# Refining a minibinder against ubiquitin-related modifier 1

The starting design is a helical minibinder of 84 residues that lays its second and third helices against its target, ubiquitin-related modifier 1. All structures and binding outcomes here are computed, and none has been measured.

Target sequence: MSQDTVEIRVEFGGGTELLLAPPHEKKHTLTIPRTDTAGNETNVSFLIGHIRKNLITEREELFVDGDSVRPGILVLINNGDWELEGEGDYVLQDGDEVVFISTLHGG

Starting binder sequence: MDEREIERILRSDNSEERRAIIAYLRYAIDFTKQYIRYLDRLIDPFDDEDPDSPEYQYIRRLFKEAFAYNRQLLKMLRAALKAQ

This is the structural model for those sequences.
């Protein structure tokens, strides 16, 4: 049993999936390190950076604003709104689900 | 309960009313999130097939409205938690 990684599920919706490489899969299972290279526990801010670097292939400004998500994107952590869970500071747990929903479809 | 009544309650000194409205907002937000995810799944079959269909346009409008409503509910909840 590995103790140096966490496995999380990430879901994209509302058109955010269109920013990823074809076939624009909505649901992803990611294995990420439990701590970053500085020794800090991996949190949602780390996850956002990981998504930007490894999954987004175009128009990243529609997803990322600085080191966080663009304002107006709904971020759900295990069906709770991330604004109520500490936002980017939430430390990811093995088996967590993180959902990003935008209004890119709602044009 | 409409937005104006919620704002009135949040300005009051009545802590029991504020707790009740916080509970209501949490419930409404949870329901609205489930509704948004449901609408997003309904959009999927139409996304690249027929962008002009009346059904697609209607579902997109519902999604946008639900999304905006959820943002309003979150603003009210954050305000209620600060007043607490």
């Amino acid at each position: 049993m590995s103790q140096d990684t966490v496995e999380i599920r990430v879901e994209f919706g509302g058109g955010t999936e269109l920013l990823l490489a074809p076939p624009h899969e909505k649901k992803h299972t990611l294995t990420i390190p439990r701590t970053d290279t500085a020794g800090n526990e991996t949190n949602v801010s780390f996850l956002i950076g990981h998504i930007r670097k490894n999954l987004i292939t175009e128009r990243e400004e529609l997803f990322v604003d600085g080191d966080s998500v663009r304002p107006g994107i709904l971020v759900l952590i295990n069906n709770g709104d991330w604004e109520l869970e500490g936002e980017g500071d939430y430390v990811l747990q093995d088996g967590d689900e993180v959902v990003f929903i935008s209004t890119l479809h709602g044009g | 309960m409409d937005e104006r009544e919620i704002e009135r309650i949040l300005r009051s000194d009545n802590s029991e009313e504020r707790r009740a409205i916080i509970a209501y907002l949490r419930y409404a937000i949870d329901f609205t999130k489930q509704y948004i995810r449901y609408l997003d799944r309904l959009i999927d079959p139409f996304d690249d097939e027929d962008p002009d269909s009346p059904e697609y346009q209607y579902i997109r409008r519902l999604f946008k409205e639900a999304f905006a409503y959820n943002r309003q509910l979150l603003k009210m909840l954050r305000a209620a938690l600060k007043a607490q």

On binder helix 2, Lys33 and Ile36 rest on the target's strand residues Leu76 and Ile101. Binder Arg37 forms salt bridges with target Glu11 and Glu97, while binder Asp40 and Asp44 pair with target Lys26. On helix 3, Phe63 and Phe67 cover a patch around target Leu74, Ile101 and Thr103. Farther along, binder Leu74, Leu77 and Arg78 meet target Asp81, Leu84 and Glu83, respectively.

## Step 1: R78N

Binder Arg78 forms a salt bridge with target Glu83. Per the model, binding after R78N moves neither up nor down, and the starting design remains the current lead.

Asn78 only grazes target Glu83 and Leu84, which suggests that the arginine's bridge offers little net benefit.

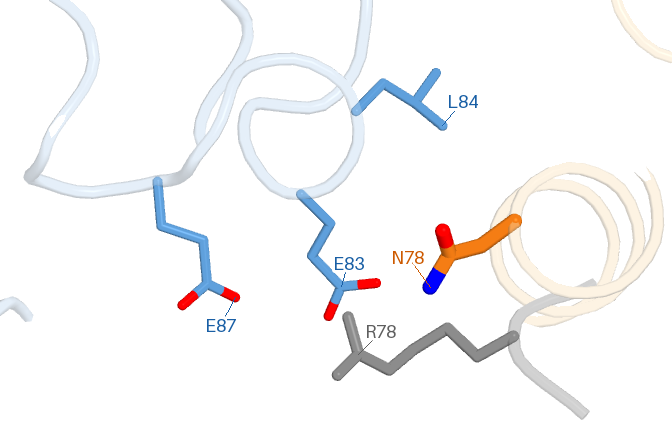
R78N beside target Glu83, Leu84 and Glu87, with the old side chain gray, the new one orange and target residues blue. In every panel, a dashed line is a polar contact in that particular model; the text follows the consensus of the predictions, so the two can differ.

## Step 2: R78K

The same arginine, paired with target Glu83, now becomes lysine. Compared with the current lead, this binder shows a large gain in predicted affinity, and R78K is carried forward.

Lys78 keeps the bridge. Elsewhere, binder Leu74 gains packing against target Leu84, and binder Arg37 loses its bridge to target Glu97. Since the charge is unchanged, the smaller lysine may simply let helix 3 sit better.

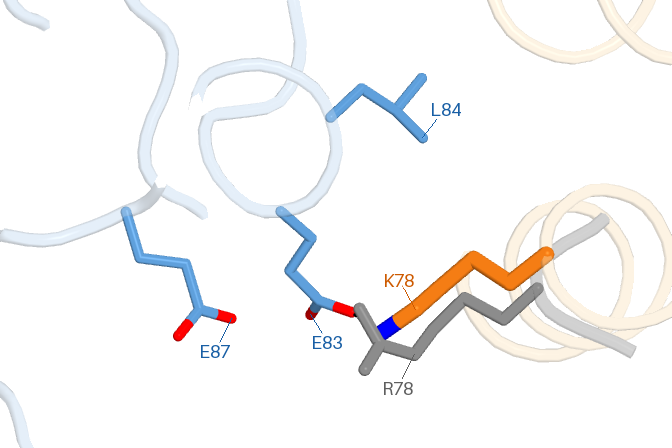
R78K beside target Glu83, Leu84 and Glu87.

## Step 3: K33T

Binder Lys33 lies against target Leu76 and hydrogen-bonds to the backbone of target Asn79. The binder bearing K33T is predicted to outperform the current lead and takes its place.

Thr33 keeps the packing without the hydrogen bond. Binder Arg37 regains target Glu97, binder Arg71 bridges to target Asp81, and binder Asp44 packs against target Lys26. A compact, uncharged residue plausibly suits the nonpolar leucine better.

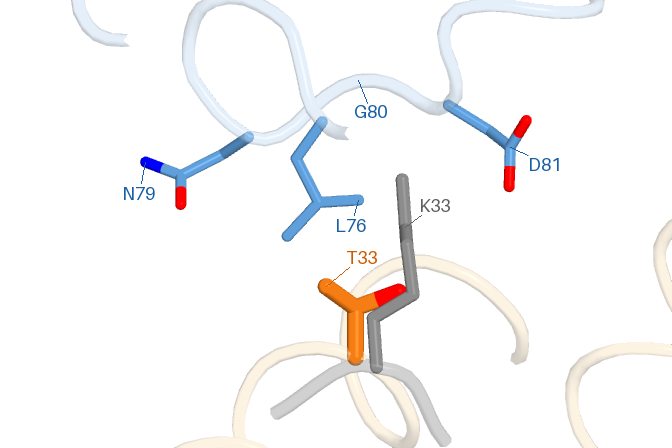
K33T beside target Leu76, Asn79 and Asp81.

## Step 4: D47Q, L77F and K78Y

Binder loop residue Asp47 hydrogen-bonds to and packs against target His105, while binder Leu77 and Lys78 meet target Leu84 and Glu83. After these swaps, modelled binding falls far below that of the current lead.

Gln47 retains only the hydrogen bond, and both new rings touch target Leu84. Tyr78 contacts target Glu83 but cannot form a salt bridge. That is one likely cost, although the swaps cannot be separated here.

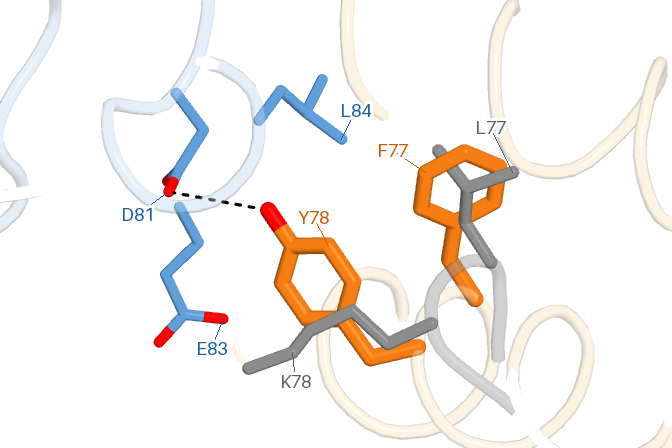
K78Y and L77F beside target Asp81, Glu83 and Leu84.

## Step 5: I36L, D44N and R71L

Binder Ile36 rests on target Ile101, binder Asp44 pairs with target Lys26, and binder Arg71 bridges target Asp81 and Glu83. Against the current lead, the variant shows a large loss of predicted affinity.

Leu36 and Asn44 scarcely reach the target, and Leu71 settles on target Leu74. The added nonpolar contact apparently cannot repay the lost packing and salt bridges.

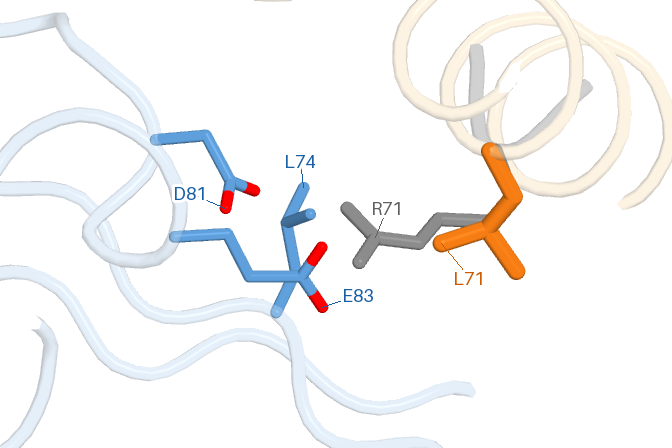
R71L beside target Leu74, Asp81 and Glu83.

## Step 6: R60F

Arg60, on binder helix 3, leans on Gly106 in the target's tail. The binder bearing R60F is predicted to perform like the current lead, so the swap is dropped.

Phe60 touches target His105 and Gly106, while binder Lys64 lets go of that glycine. One tail contact may merely replace another.

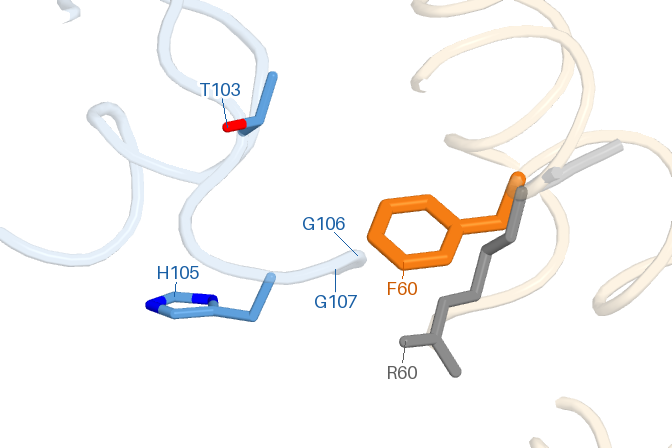
R60F beside target Thr103, His105 and Gly106.

## Step 7: D44N, F67M and L81M

Binder Asp44 pairs with target Lys26, binder Phe67 covers target Leu74 and Ile101 through Thr103, and binder Leu81 brushes target Leu84. Modelled binding after these swaps stays level with the current lead, and none is kept.

Met67 reaches the same residues as the ring, Met81 remains peripheral, and Asn44 gives up the salt bridge. Flexible, nonpolar methionine seems an adequate substitute for phenylalanine, though opposing effects could be cancelling.

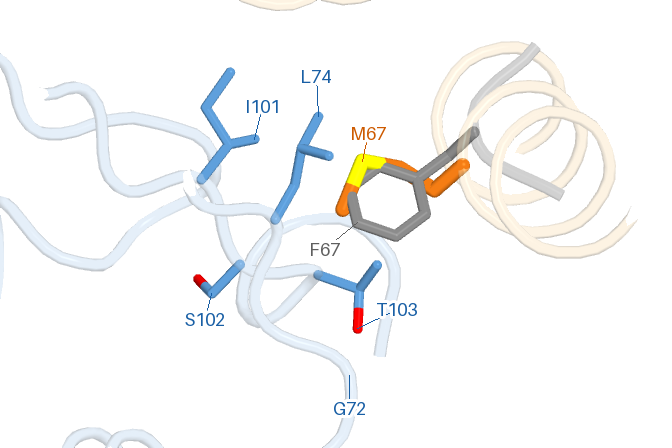
F67M beside target Leu74, Ile101, Ser102 and Thr103.

## Step 8: Y56F

Tyr56, early in binder helix 3, has no stable contact with the target. Compared with the current lead, Y56F shows no change in predicted affinity and is set aside.

Phe56 makes no lasting contact either, so the hydroxyl appears unimportant in this setting.

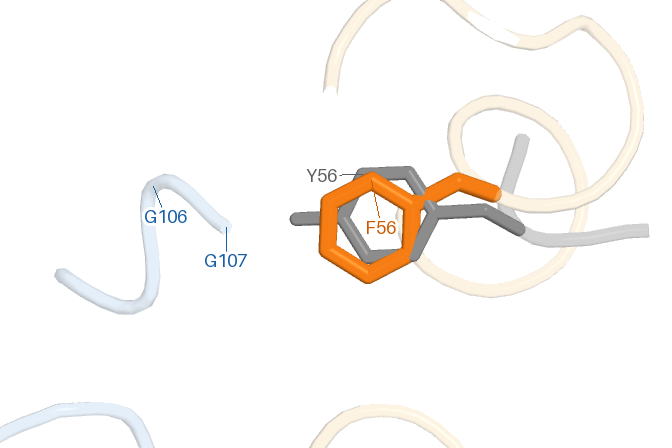
Y56F with target Gly106 and Gly107.

## Step 9: K64T

Binder Lys64, on helix 3, packs against target Gly106 and hydrogen-bonds to its backbone. The K64T binder is expected to match the current lead, which stays.

Thr64 keeps only the hydrogen bond. The lysine's contacts also vanish without a predicted penalty in steps 6 to 8, so they probably contribute little.

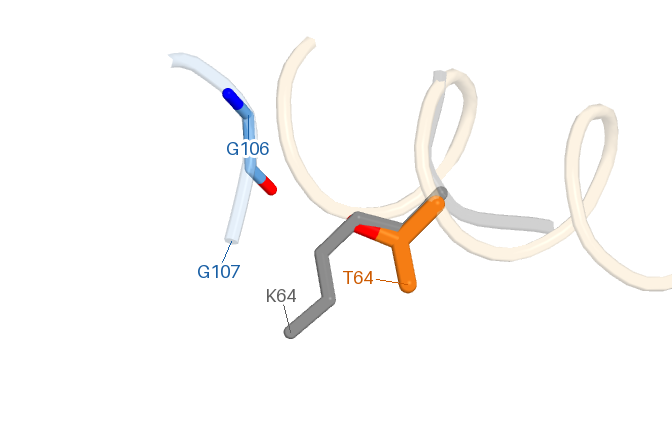
K64T beside target Gly106 and Gly107.

## Step 10: K78G

This swap removes the binder side chain that pairs with target Glu83. Per the model, binding moves sharply downward from the current lead.

Gly78 holds no contact, and binder Leu74 also loses its packing against target Glu83. This single swap confirms the predicted value of lysine here. Its charge and fit probably both matter, and glycine may additionally loosen the helix.

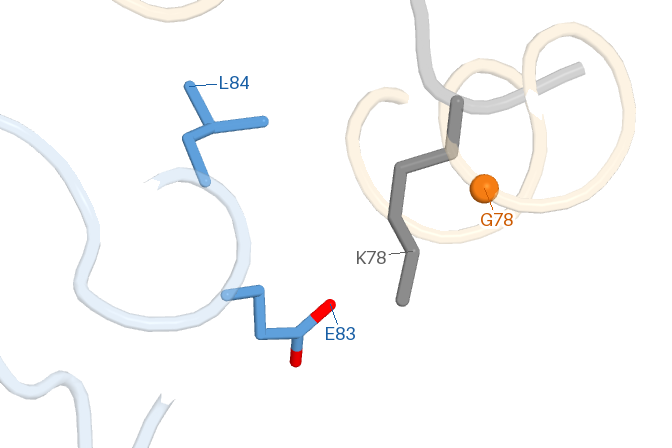
K78G with target Glu83 and Leu84.

## Step 11: R60Q, F67Y and R71I

Binder Arg60 touches target Gly106, binder Phe67 covers the patch around target Ile101, and binder Arg71 bridges target Asp81 and Glu83. Relative to the current lead, the variant shows a steep loss of computed affinity.

Tyr67 keeps the packing and adds a hydrogen bond to the backbone of target Gly72, but Gln60 and Ile71 make only glancing contacts. As in step 5, losing Arg71 beside two target acids is a plausible cause, though neither step isolates it.

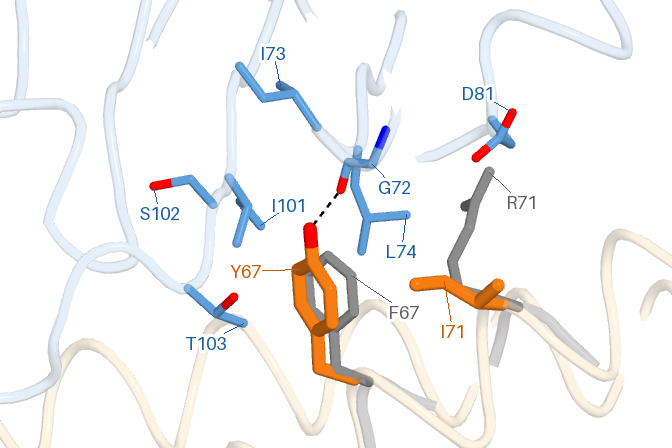
F67Y and R71I beside target Gly72, Leu74, Asp81 and Ile101.

## Step 12: Y24E, A28E and R60F

Tyr24 and Ala28, on binder helix 2, have no lasting target contacts, while binder Arg60 touches target Gly106. In the prediction, the variant performs like the current lead and is not adopted.

Neither glutamate engages the target, which likely explains why the added charge is tolerated. Phe60 repeats its contacts from step 6.

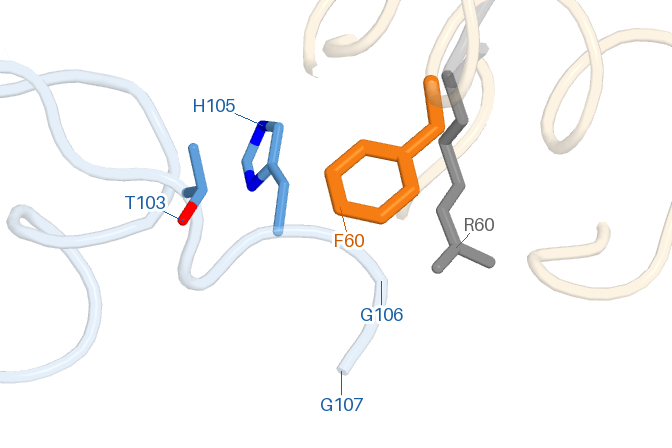
R60F beside target His105, Gly106 and Gly107.

## Step 13: M1P

Met1, at the binder's amino terminus, does not engage the target. Modelled binding after M1P is essentially unmoved, and the current lead stands.

Pro1 also lies away from the interface, presumably too far to matter.

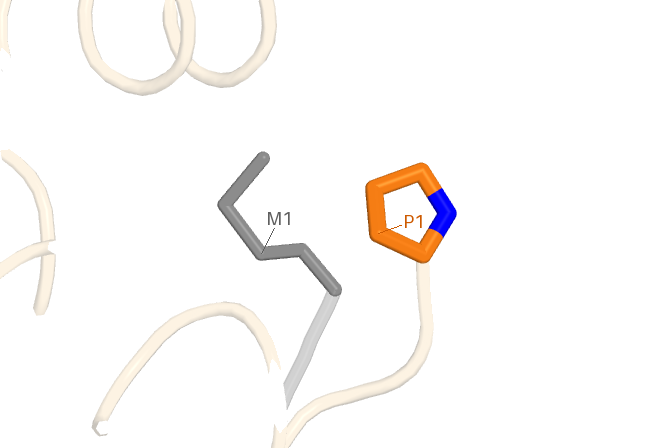
M1P, with no target residue near enough to be drawn.

## Step 14: D44Q

Binder Asp44 pairs with target Lys26 but also sits near the negatively charged target Glu17. Compared with the current lead, D44Q shows no change in predicted affinity and is not kept.

Gln44 only skims the lysine. Removing the charge takes away both an attraction and a repulsion, which may roughly cancel.

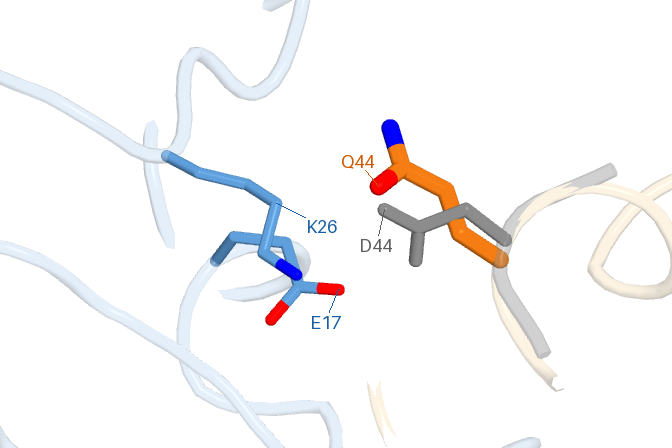
D44Q beside target Glu17 and Lys26.

## Step 15: K64E, F67L and K78R

Binder Lys64 contacts target Gly106, binder Phe67 spans the patch around target Ile101, and binder Lys78 pairs with target Glu83. The binder bearing these swaps is predicted to underperform the current lead.

Leu67 keeps target Leu74 and Thr103 but misses Ile101 and Ser102. Glu64 just brushes target Thr103, and Arg78 forms no bridge. Thinner packing and the reversal of step 2 could both contribute.

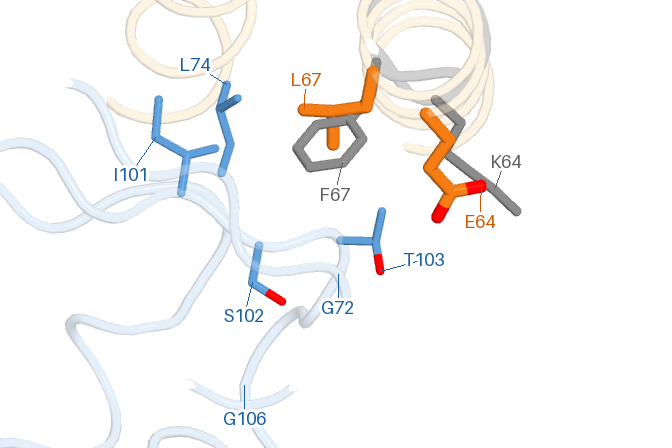
F67L and K64E with target Leu74, Ile101, Thr103 and Gly106.

## Step 16: F63N

Binder Phe63 lies against target Ile101 and Thr103. Per the model, binding after F63N moves downward relative to the current lead.

Asn63 finds no stable partner, and binder Ile36 also slips off target Ile101. A small polar amide seems unable to replace the ring on this largely nonpolar surface.

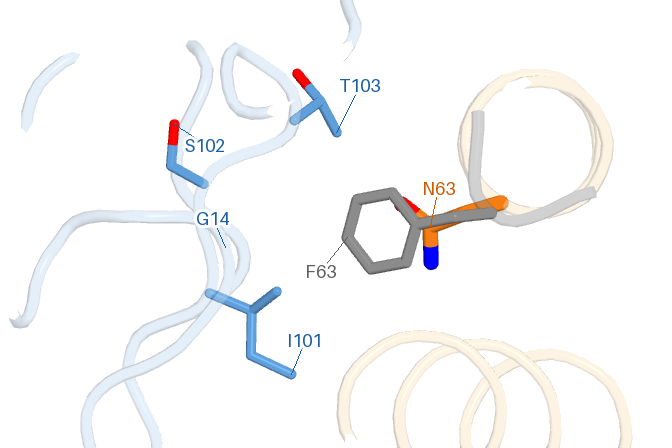
F63N with target Gly14, Ile101 and Thr103.

## Step 17: P51I, Y56F and F67M

Binder Pro51, in a loop, and Tyr56 make no regular target contact, while Phe67 covers target Leu74 and Ile101 through Thr103. Against the current lead, the variant shows a gain in predicted affinity, and all three swaps are carried forward.

Ile51 and Phe56 both pack against target Gly106, Met67 keeps the patch except for target Ser102, and binder Asp40 gains a hydrogen bond to target His105. The target's tail may be better cradled. Y56F and the variant containing F67M brought no predicted gain earlier, so either P51I or the combination could be responsible.

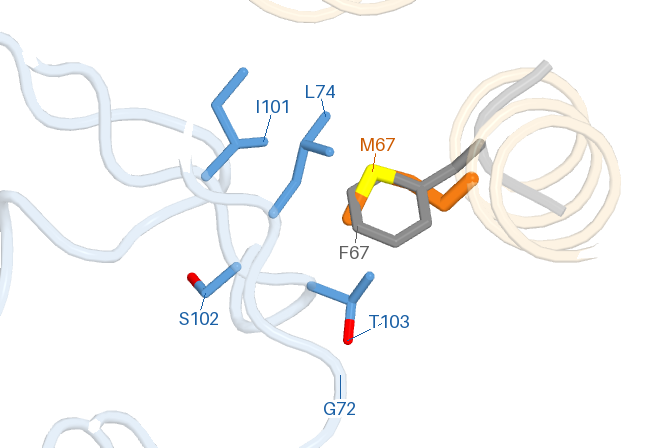
F67M beside target Leu74, Ile101 and Thr103.

## Step 18: R60Y, F63E and L74Q

Binder Arg60 contacts target His105 and Gly106, binder Phe63 covers target Gly14, Ile101 and Thr103, and binder Leu74 touches target Asp81, Glu83 and Leu84. The variant is predicted to underperform the current lead by a wide margin.

Tyr60 adds hydrogen bonds to the target backbone, but Glu63 hardly reaches its patch and Gln74 retains only target Asp81. Lost nonpolar packing probably outweighs the new bonds, consistent with step 16.

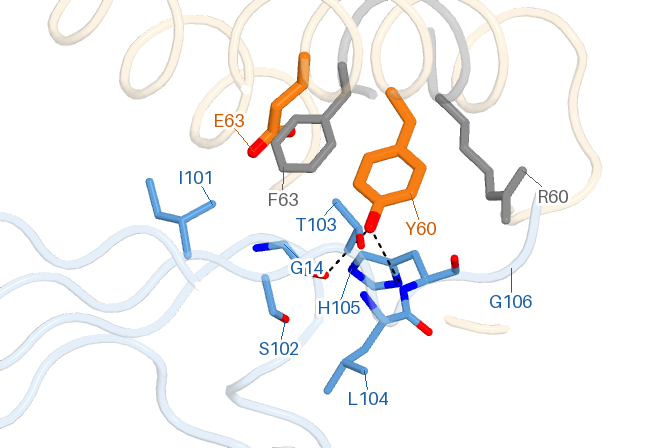
R60Y and F63E with target Gly14, Ile101, Thr103 and His105.

## The final design and what the target favors

The best design comes from step 17 and carries K33T, P51I, Y56F, F67M and R78K. It is predicted to bind far better than the start, with a confidently modelled interface.

Final binder sequence: MDEREIERILRSDNSEERRAIIAYLRYAIDFTTQYIRYLDRLIDPFDDEDIDSPEFQYIRRLFKEAMAYNRQLLKMLKAALKAQ

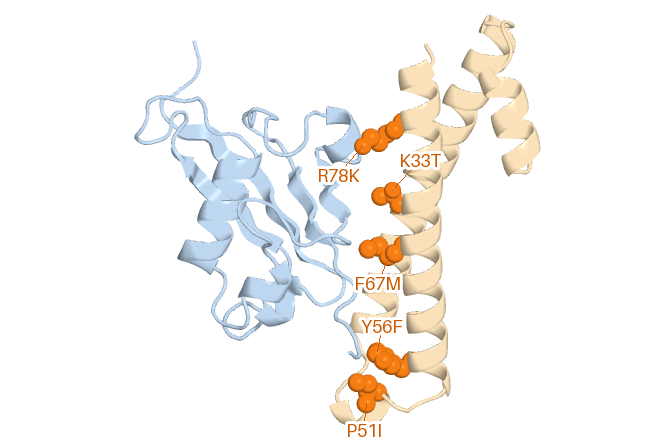
The final complex, with the target pale blue, the binder pale orange and side chains that differ from the start as orange spheres.

The predictions favor nonpolar cover over target Leu74, Ile101 and Thr103, supplied by binder Ile36, Phe63 and methionine or phenylalanine at 67. They prefer compact threonine to lysine at binder position 33, against target Leu76. Binder Ile51 and Phe56, beside the target's tail, are favored as part of a set with Met67.

Around target Glu83 and Leu84, the predictions favor lysine specifically at binder position 78. Keeping binder Arg71, Leu74 and Leu77 also looks prudent, although that evidence comes from combined swaps. Binder Arg37 and Asp40 provide salt bridges and hydrogen bonds, but their importance is untested.

Binder positions 1, 24, 28, 44, 60 and 64 tolerate at least some change. The predictions argue against polar replacements for Phe63, against giving up Lys78, and, less certainly, against a nonpolar residue at 71 facing the target's acids.